A binder for this site on a TIGR01244 family sulfur transferase, from an unclassified Microbulbifer, faced a mixed chemical problem. An arginine-rich loop offered positive charges and exposed backbone, while the helix beside it presented greasy side chains. One small protein had to suit both surfaces.

The target sequence: MNIKQLDEQVSVSEHIACESMVPLAQSGVQVVVCNCPEGESETHPSYVDMEQAALAVGIKFVAIPFTRGRMMRNHCEAFRDVLLEGDKVHAFCRTGNRSSQVWAGAKVLMGADKKQLNSQAQAAGFDIGAVLISIEP

The starting binder, a 93-residue helical minibinder: GEERRLFRKFLNSYRKDRDEFREIVEDFKNGKISREQFRLAFNILFNEDLDEDFYDFFDENFDDFFDEDERDLKEIFEENFREYRREYRKIFQ

The two are predicted to dock like this:
Amino acid sequence: MNIKQLDEQVSVSEHIACESMVPLAQSGVQVVVCNCPEGESETHPSYVDMEQAALAVGIKFVAIPFTRGRMMRNHCEAFRDVLLEGDKVHAFCRTGNRSSQVWAGAKVLMGADKKQLNSQAQAAGFDIGAVLISIEP
Amino acid sequence: GEERRLFRKFLNSYRKDRDEFREIVEDFKNGKISREQFRLAFNILFNEDLDEDFYDFFDENFDDFFDEDERDLKEIFEENFREYRREYRKIFQ
Repeated sequence: MNIKQLDEQVSVSEHIACESMVPLAQSGVQVVVCNCPEGESETHPSYVDMEQAALAVGIKFVAIPFTRGRMMRNHCEAFRDVLLEGDKVHAFCRTGNRSSQVWAGAKVLMGADKKQLNSQAQAAGFDIGAVLISIEP
Repeated sequence: GEERRLFRKFLNSYRKDRDEFREIVEDFKNGKISREQFRLAFNILFNEDLDEDFYDFFDENFDDFFDEDERDLKEIFEENFREYRREYRKIFQ
């Protein structure tokens, strides 16, 4: 599992297995967010299976799905609402790219500094420039 | 050289995402998405590593990549591409 830390609260990755909920819980993750639509990959677990695996280790599973060109402000608002609870969050999609973008949008809505967000994403290997330019607080 | 690299980068991005661009443009024309949502979708689909040299190259060569019946799409693309460049400078300068 290739985990990239975006900030102190949020990490992202590619697809995870249901078994990955155990090490995520051990590292202190309290919420797992899936940003890819169910069925996007033939081999990826269903939402029900992911949610059951998360529950077994005390993790809350949240689905905020979208395709690459269909991220909208309301996805960023939903992700923001997750972040505002203060829990440690891991988000995933096929490569982690969509998860980094929705994180960036959520942080912009929360008033975070765009240059700092860009630096954090670049350090994790993600390009969030389109989000920073397109989303207004 | 650099011009050939920029040209190939555009072709790969546009061809990869062309159907999605067309759908998003159509949704915008039909009022299904706001200007903000259109701009977000457009920039996500086309935002990778673009710079001033690409814009100049693009203006000189762009007609070759859109069919005659895609003129409206071409104009929308150019408009939002130039706006992206201006906004990028405000944030990262």

All structures and binding effects here were computed, so read them as predictions rather than measurements. Every substitution was in the binder, and each trial was compared with the best version so far, the working design.

Trial 1 introduced Asn47Val/Phe57Leu/Glu87Asp. Only Glu87 had a steady contact, resting against target Ile133. With these engineered in, the target was predicted to find the binder a tighter partner, and this became the working design. The shorter Asp87 only grazed Ile133, the other two stayed clear, and the binder lost contacts with target Arg68 and Gly69. The contacts did not explain the gain.

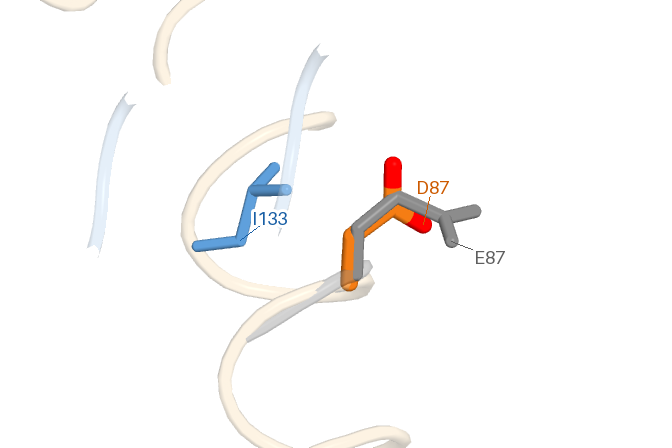
Glu87Asp beside target Ile133, with the old side chain gray, the new one orange and target residues blue. In every panel, a dashed line is a polar contact in that particular model; only those that persist from model to model count as bonds in the text.

Trial 2 made Gln37Asp/Ala41Gln/Asp51Pro. Gln37 had leaned on target Met72, Ala41 had brushed Gly69, and Asp51 had no steady partner. Modelled binding improved, and all three were carried forward. Asp37 kept Met72 and hydrogen-bonded to the backbone of target Arg73. Gln41 lay against Gly69 and Arg70 and hydrogen-bonded to the Arg70 and Met71 backbone, while Pro51 made no contact. Satisfying that exposed backbone probably helped, though neither polar residue was tested alone.

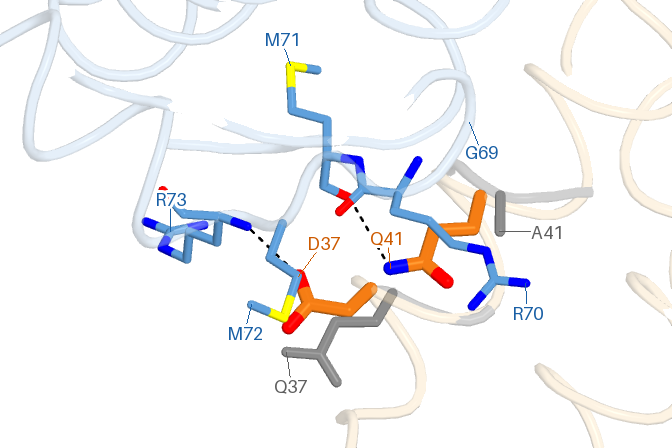
Ala41Gln and Gln37Asp with target Gly69 through Arg73.

Trial 3 tried Asp17Ile/Gln41Gly/Leu45Trp. Asp17 had skimmed target Arg68, Gln41 had gripped the loop backbone, and Leu45 had covered Gly69. The bottom line was poorer predicted binding. Trp45 reached both Arg68 and Gly69, but Ile17 touched nothing and Gly41 had no side chain to bond with. The added aromatic surface apparently could not make up the difference.

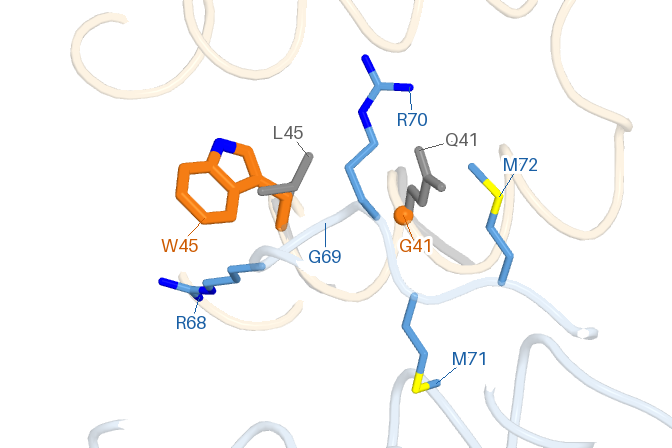
Gln41Gly and Leu45Trp with target Arg68 through Met72.

Trial 4 brought Asp37Gln/Leu45Thr/Glu48Ile. Asp37 had held the target's Met72 and Arg73, Leu45 had met Gly69, and Glu48 had hydrogen-bonded to Gln101, near the like-charged Asp127. Bearing these substitutions, the binder was expected to bind less strongly. Gln37 bonded to the Met71 backbone instead of Arg73, Thr45 scarcely reached Gly69, and Ile48 lost contact. Escaping the charge repulsion seemed not to repay those losses.

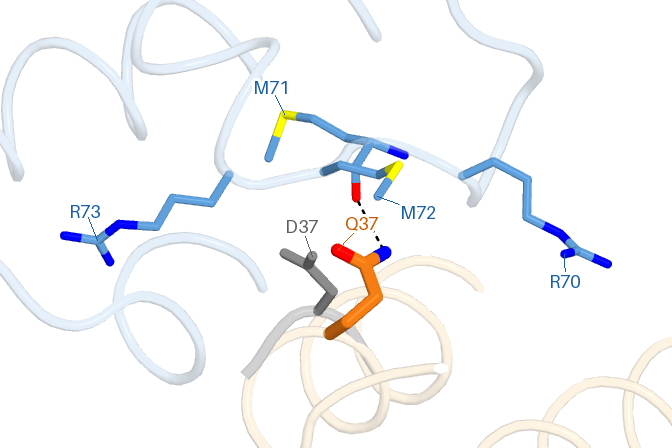
Asp37Gln with target Arg70 through Arg73.

Trial 5 tested Glu23Gln/Leu40Tyr/Gln41Phe. Glu23 had formed a salt bridge with target Arg70, Leu40 had nestled among Met72, Val131 and Ser134, and Gln41 had bonded to the loop. Computed affinity turned out lower. Neutral Gln23 lost the bridge, and Phe41 lay on Arg70 and Met72 without hydrogen bonds. Tyr40 packed broadly and bonded to target Gln101, but binder Ile44 and Glu48 lost that residue, suggesting that the ring displaced its neighbours.

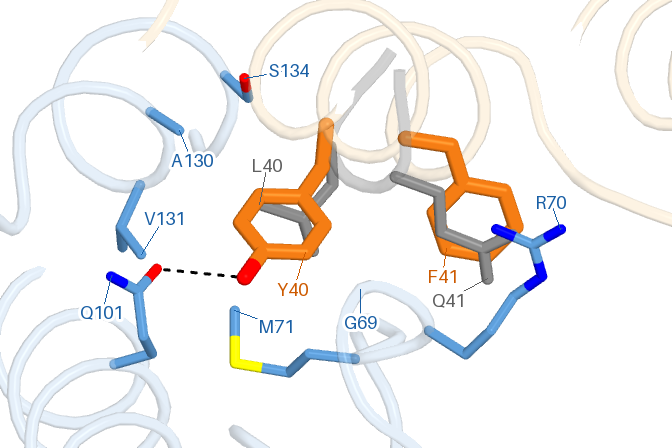
Leu40Tyr and Gln41Phe with target residues including Arg70, Met71, Gln101 and Val131.

Trial 6 combined Asp37Gln/Leu45His/Tyr84Trp, at positions that had contacted the target's Met72 and Arg73, Gly69, and Ile133, respectively. In the model, this rendered the binder far less sticky. Trp84 still met Ile133, but His45 only brushed the loop and Gln37 kept just Met72. Binder Gln41 also lost its bond to the Arg70 backbone, so a loosened hold on the loop was a plausible cause.

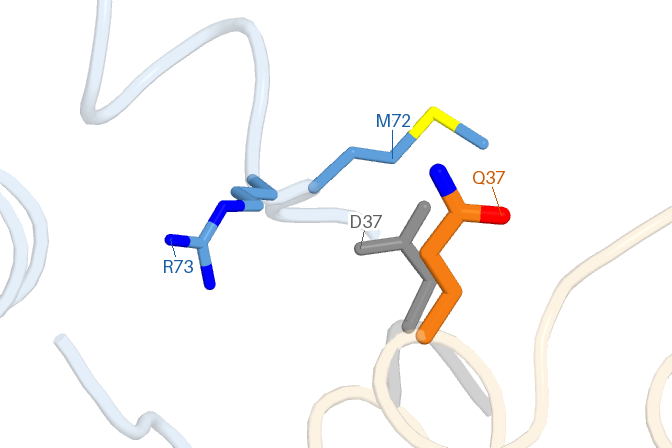
Asp37Gln with target Met72 and Arg73.

Trial 7 made Asp37Asn/Leu40Ala/Glu48Asp. Asp37 and Glu48 had hydrogen-bonded to target Arg73 and Gln101, and Leu40 had sat between Met72 and Val131. The target was predicted to find this a much looser partner. The model could not place the binder reliably, so new contacts were unknown. Removing a charge, hydrophobic bulk and reach together may have been too much.

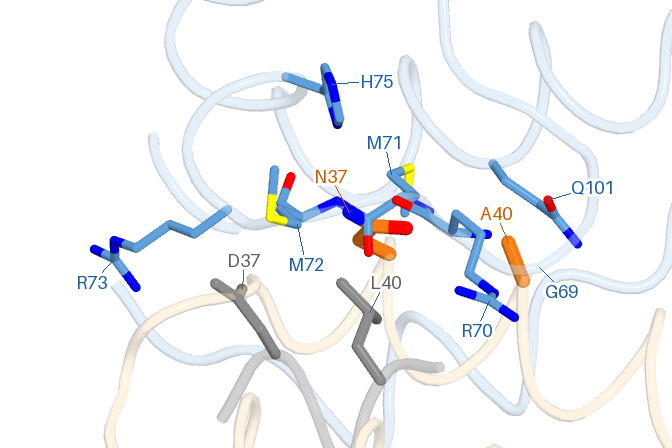
Leu40Ala and Asp37Asn, overlaid on the earlier design's pose, near target Met71, Met72 and Arg73.

Trial 8 introduced Glu23Phe/Asn43Asp/Glu48Asp. Glu23 had paired with target Arg70, Asn43 had touched Ala130 and bonded to Ser134, and Glu48 had reached Gln101. Predicted binding suffered badly. Phe23 found no partner, while Asp43 kept the old contacts. Asp48 lost Gln101 yet stayed near target Asp127, probably keeping the repulsion without the compensating hydrogen bond.

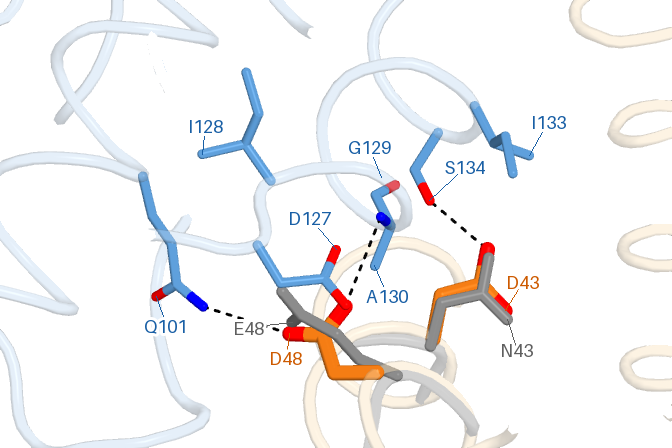
Glu48Asp and Asn43Asp with target residues including Gln101, Asp127, Ala130 and Ser134.

Trial 9 tried Arg39Lys/Leu45Phe/Ile91Pro. Arg39 had bonded to the backbone of target Ile133, Ile91 had rested on that residue, and Leu45 had covered Gly69. The bottom line was essentially unaffected binding in the model, and the working design stayed. Lys39 moved to Ser134, while Phe45 and Pro91 lost contact. New contacts from binder Glu36, Gln41 and Asn43 may have offset the losses.

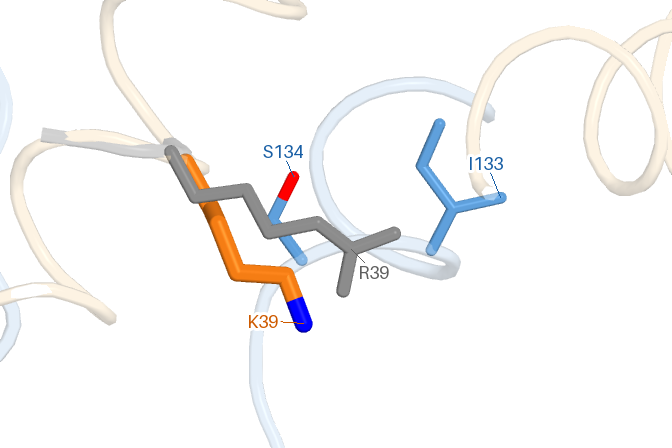
Arg39Lys with target Ile133 and Ser134.

Trial 10 brought Glu23Asp/Ile33Val/Asp37Leu. Glu23 had bridged to target Arg70, Ile33 had grazed Met72, and Asp37 had held Met72 and Arg73. Bearing these, the binder was expected to bind less strongly. Asp23 was apparently too short for the bridge, and Val33 made no contact. Leu37 retained Met72, but its side chain could not hydrogen-bond, and binder Gln41 lost much of its grip too.

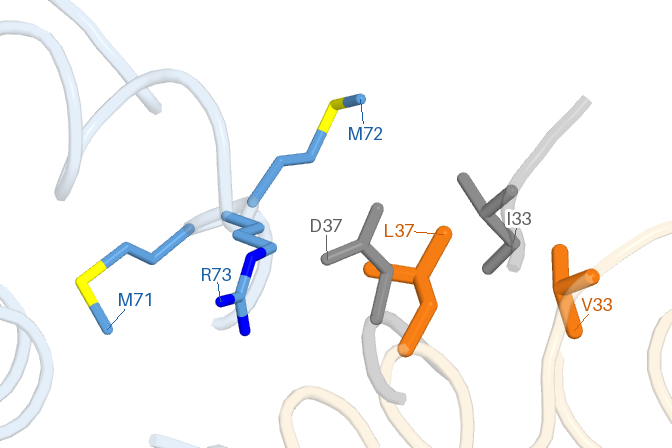
Asp37Leu and Ile33Val with target Met71, Met72 and Arg73.

Trial 11 tested Leu40Ser/Gln41His/Leu45Asn. Leu40 had met the target's Met72 and Val131, Gln41 its loop backbone, and Leu45 its Gly69. Computed affinity turned out far lower, with no dependable bound arrangement to inspect. Replacing both leucines with smaller polar residues probably stripped hydrophobic surface from the centre of the interface.

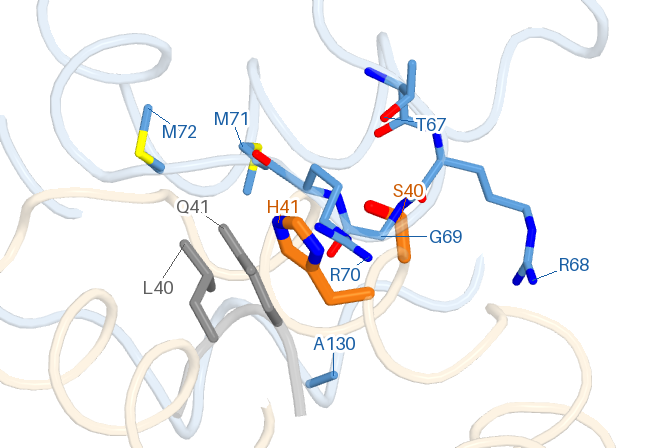
Leu40Ser and Gln41His, overlaid on the earlier design's pose, near target Thr67 through Met72 and Ala130.

Trial 12 made Glu52Thr/Glu78Arg/Phe92Leu. Neither glutamate had a steady contact, while Phe92 had lain against target Asn118, Leu132 and Ile133. These rendered the modelled binder stickier, and it became the working design. Leu92 gave up Asn118 but kept both hydrophobic partners, and the backbone of binder Gln93 bonded to target Lys115. Leucine may have let the chain end settle better, although the other two substitutions, still out of contact, could have contributed.

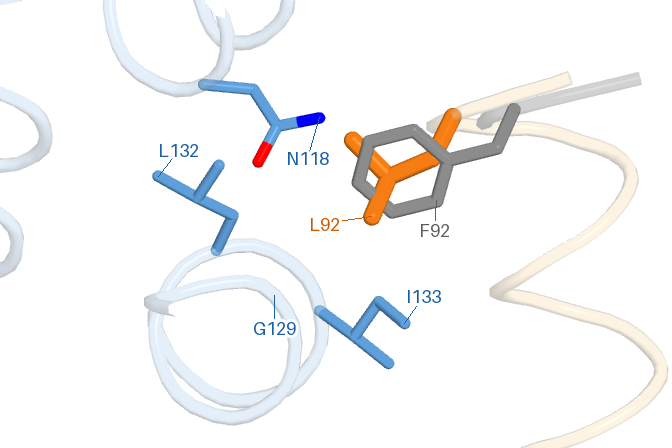
Phe92Leu with target Asn118, Gly129, Leu132 and Ile133.

Trial 13 combined Glu36Tyr/Leu45Thr/Ile91Val. Glu36 had formed a salt bridge with target Arg73 and contacted Ile135 and Glu136. Leu45 had met Gly69, and Ile91 both Lys114 and Ile133. The target was predicted to find this a looser partner. Tyr36 kept its neighbours but traded the bridge for a hydrogen bond, Thr45 only skimmed Gly69, and Val91 swapped Ile133 for Leu132. Lost charge pairing and thinner central packing were plausible costs.

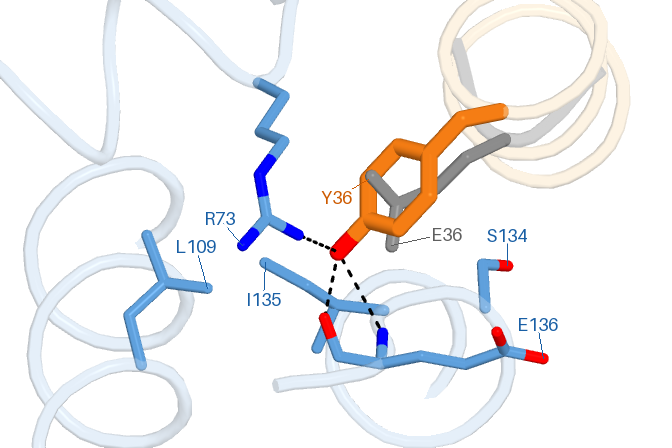
Glu36Tyr with target residues including Arg73, Ile135 and Glu136.

Trial 14 introduced Leu40Thr/Asp87Ser/Ile91Ala. Leu40 had touched target Met72, Val131, Ser134 and Ile135, Asp87 had brushed Ile133, and Ile91 had rested on Lys114 and Ile133. Modelled binding suffered. Thr40 retained only Ser134, and Ser87 and Ala91 merely grazed Ile133. The smaller side chains probably left greasy target surface uncovered.

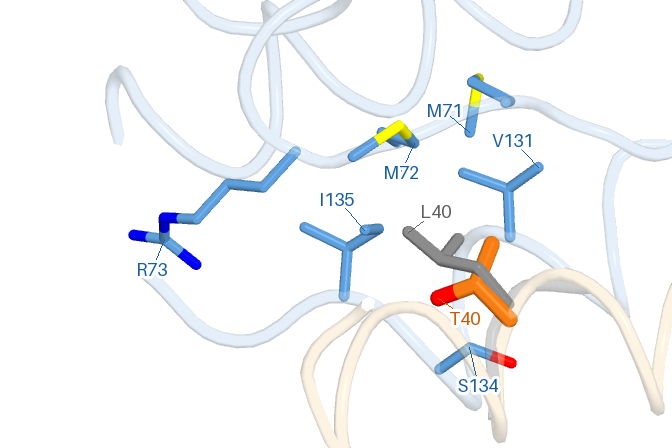
Leu40Thr with target residues including Met72, Val131, Ser134 and Ile135.

Trial 15 tried Ile44Thr/Asp49Tyr/Ile91Val. Ile44 had met target Gln101 and Val131, Asp49 had no steady partner, and Ile91 had met Lys114 and Ile133. The bottom line was little change in predicted binding, so the working design stayed. Thr44 lost Val131, Val91 kept its partners, and both Tyr49 and binder Glu48 engaged target Arg68. Those gains may have balanced the losses, which included the bridge from binder Glu23 to Arg70.

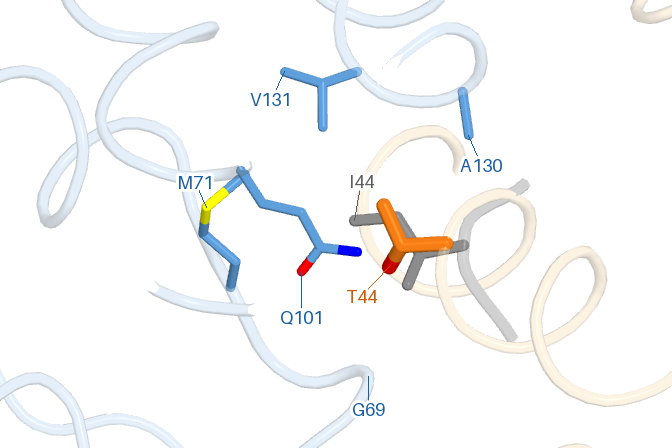
Ile44Thr with target residues including Gln101, Ala130 and Val131.

Trial 16 brought Arg39Leu/Glu48Thr/Leu92Val. Arg39 had skimmed target Ile133 and Ser134, Glu48 had contacted Gln101 and Ala130, and Leu92 had covered Leu132 and Ile133. Bearing these, the binder was expected to bind far less strongly. Leu39 only brushed Ser134, Thr48 lost contact, and Val92 just grazed Asn118. The bond from binder Gln93 to Lys115 also disappeared. The shorter residues at 48 and 92 likely could not reach their partners.

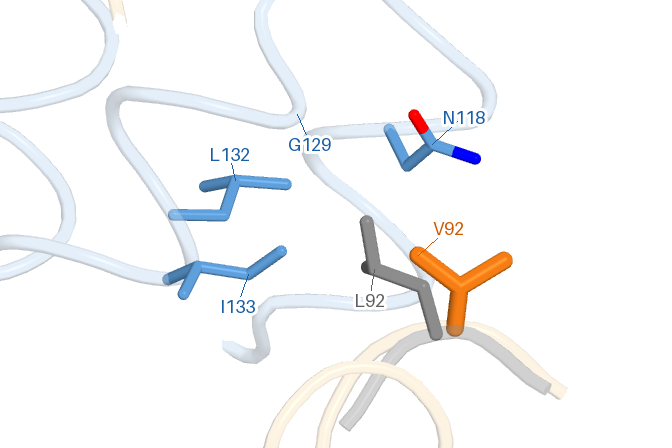
Leu92Val with target Asn118, Gly129, Leu132 and Ile133.

The best design overall came from trial 12 and carried the substitutions of trials 1, 2 and 12. It was predicted to bind far better than the start, with a confidently modelled interface.

Its sequence: GEERRLFRKFLNSYRKDRDEFREIVEDFKNGKISREDFRLQFNILFVEDLPTDFYDLFDENFDDFFDEDERDLKEIFRENFREYRRDYRKILQ

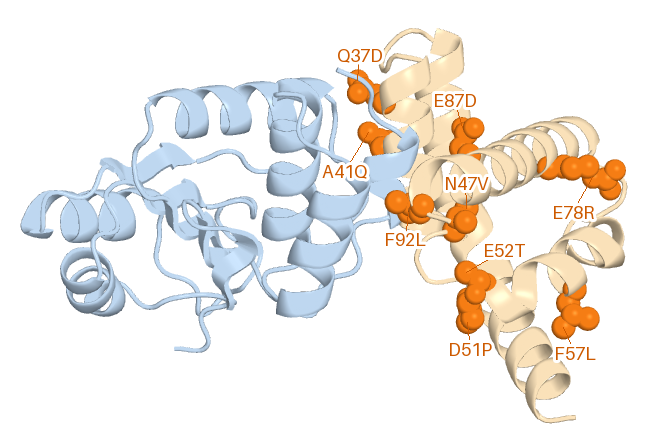
The final complex, with the target pale blue, the binder pale orange and side chains that differ from the start as orange spheres.

Although substitutions always came in groups, the predictions favored a consistent chemistry. The binder's second helix carried the centre, with a medium-sized hydrophobe, Leu40, between target Met72 and Val131. Around it, Asp37 and Gln41 hydrogen-bonded to target backbone, Glu36 and Glu23 paired with target Arg73 and Arg70, and Glu48 had the length to reach target Gln101. On the binder's fourth helix, Tyr84, Tyr88, Ile91 and Leu92 covered target Ile133, with Leu92 also meeting Leu132.

The predictions tolerated some variation at binder positions 39, 44, 45 and 91 when contacts were gained elsewhere. They disfavored designs that shrank or enlarged Leu40, replaced Asp37 or Gln41, shortened or neutralized the interface glutamates, or cut Leu92 down to valine.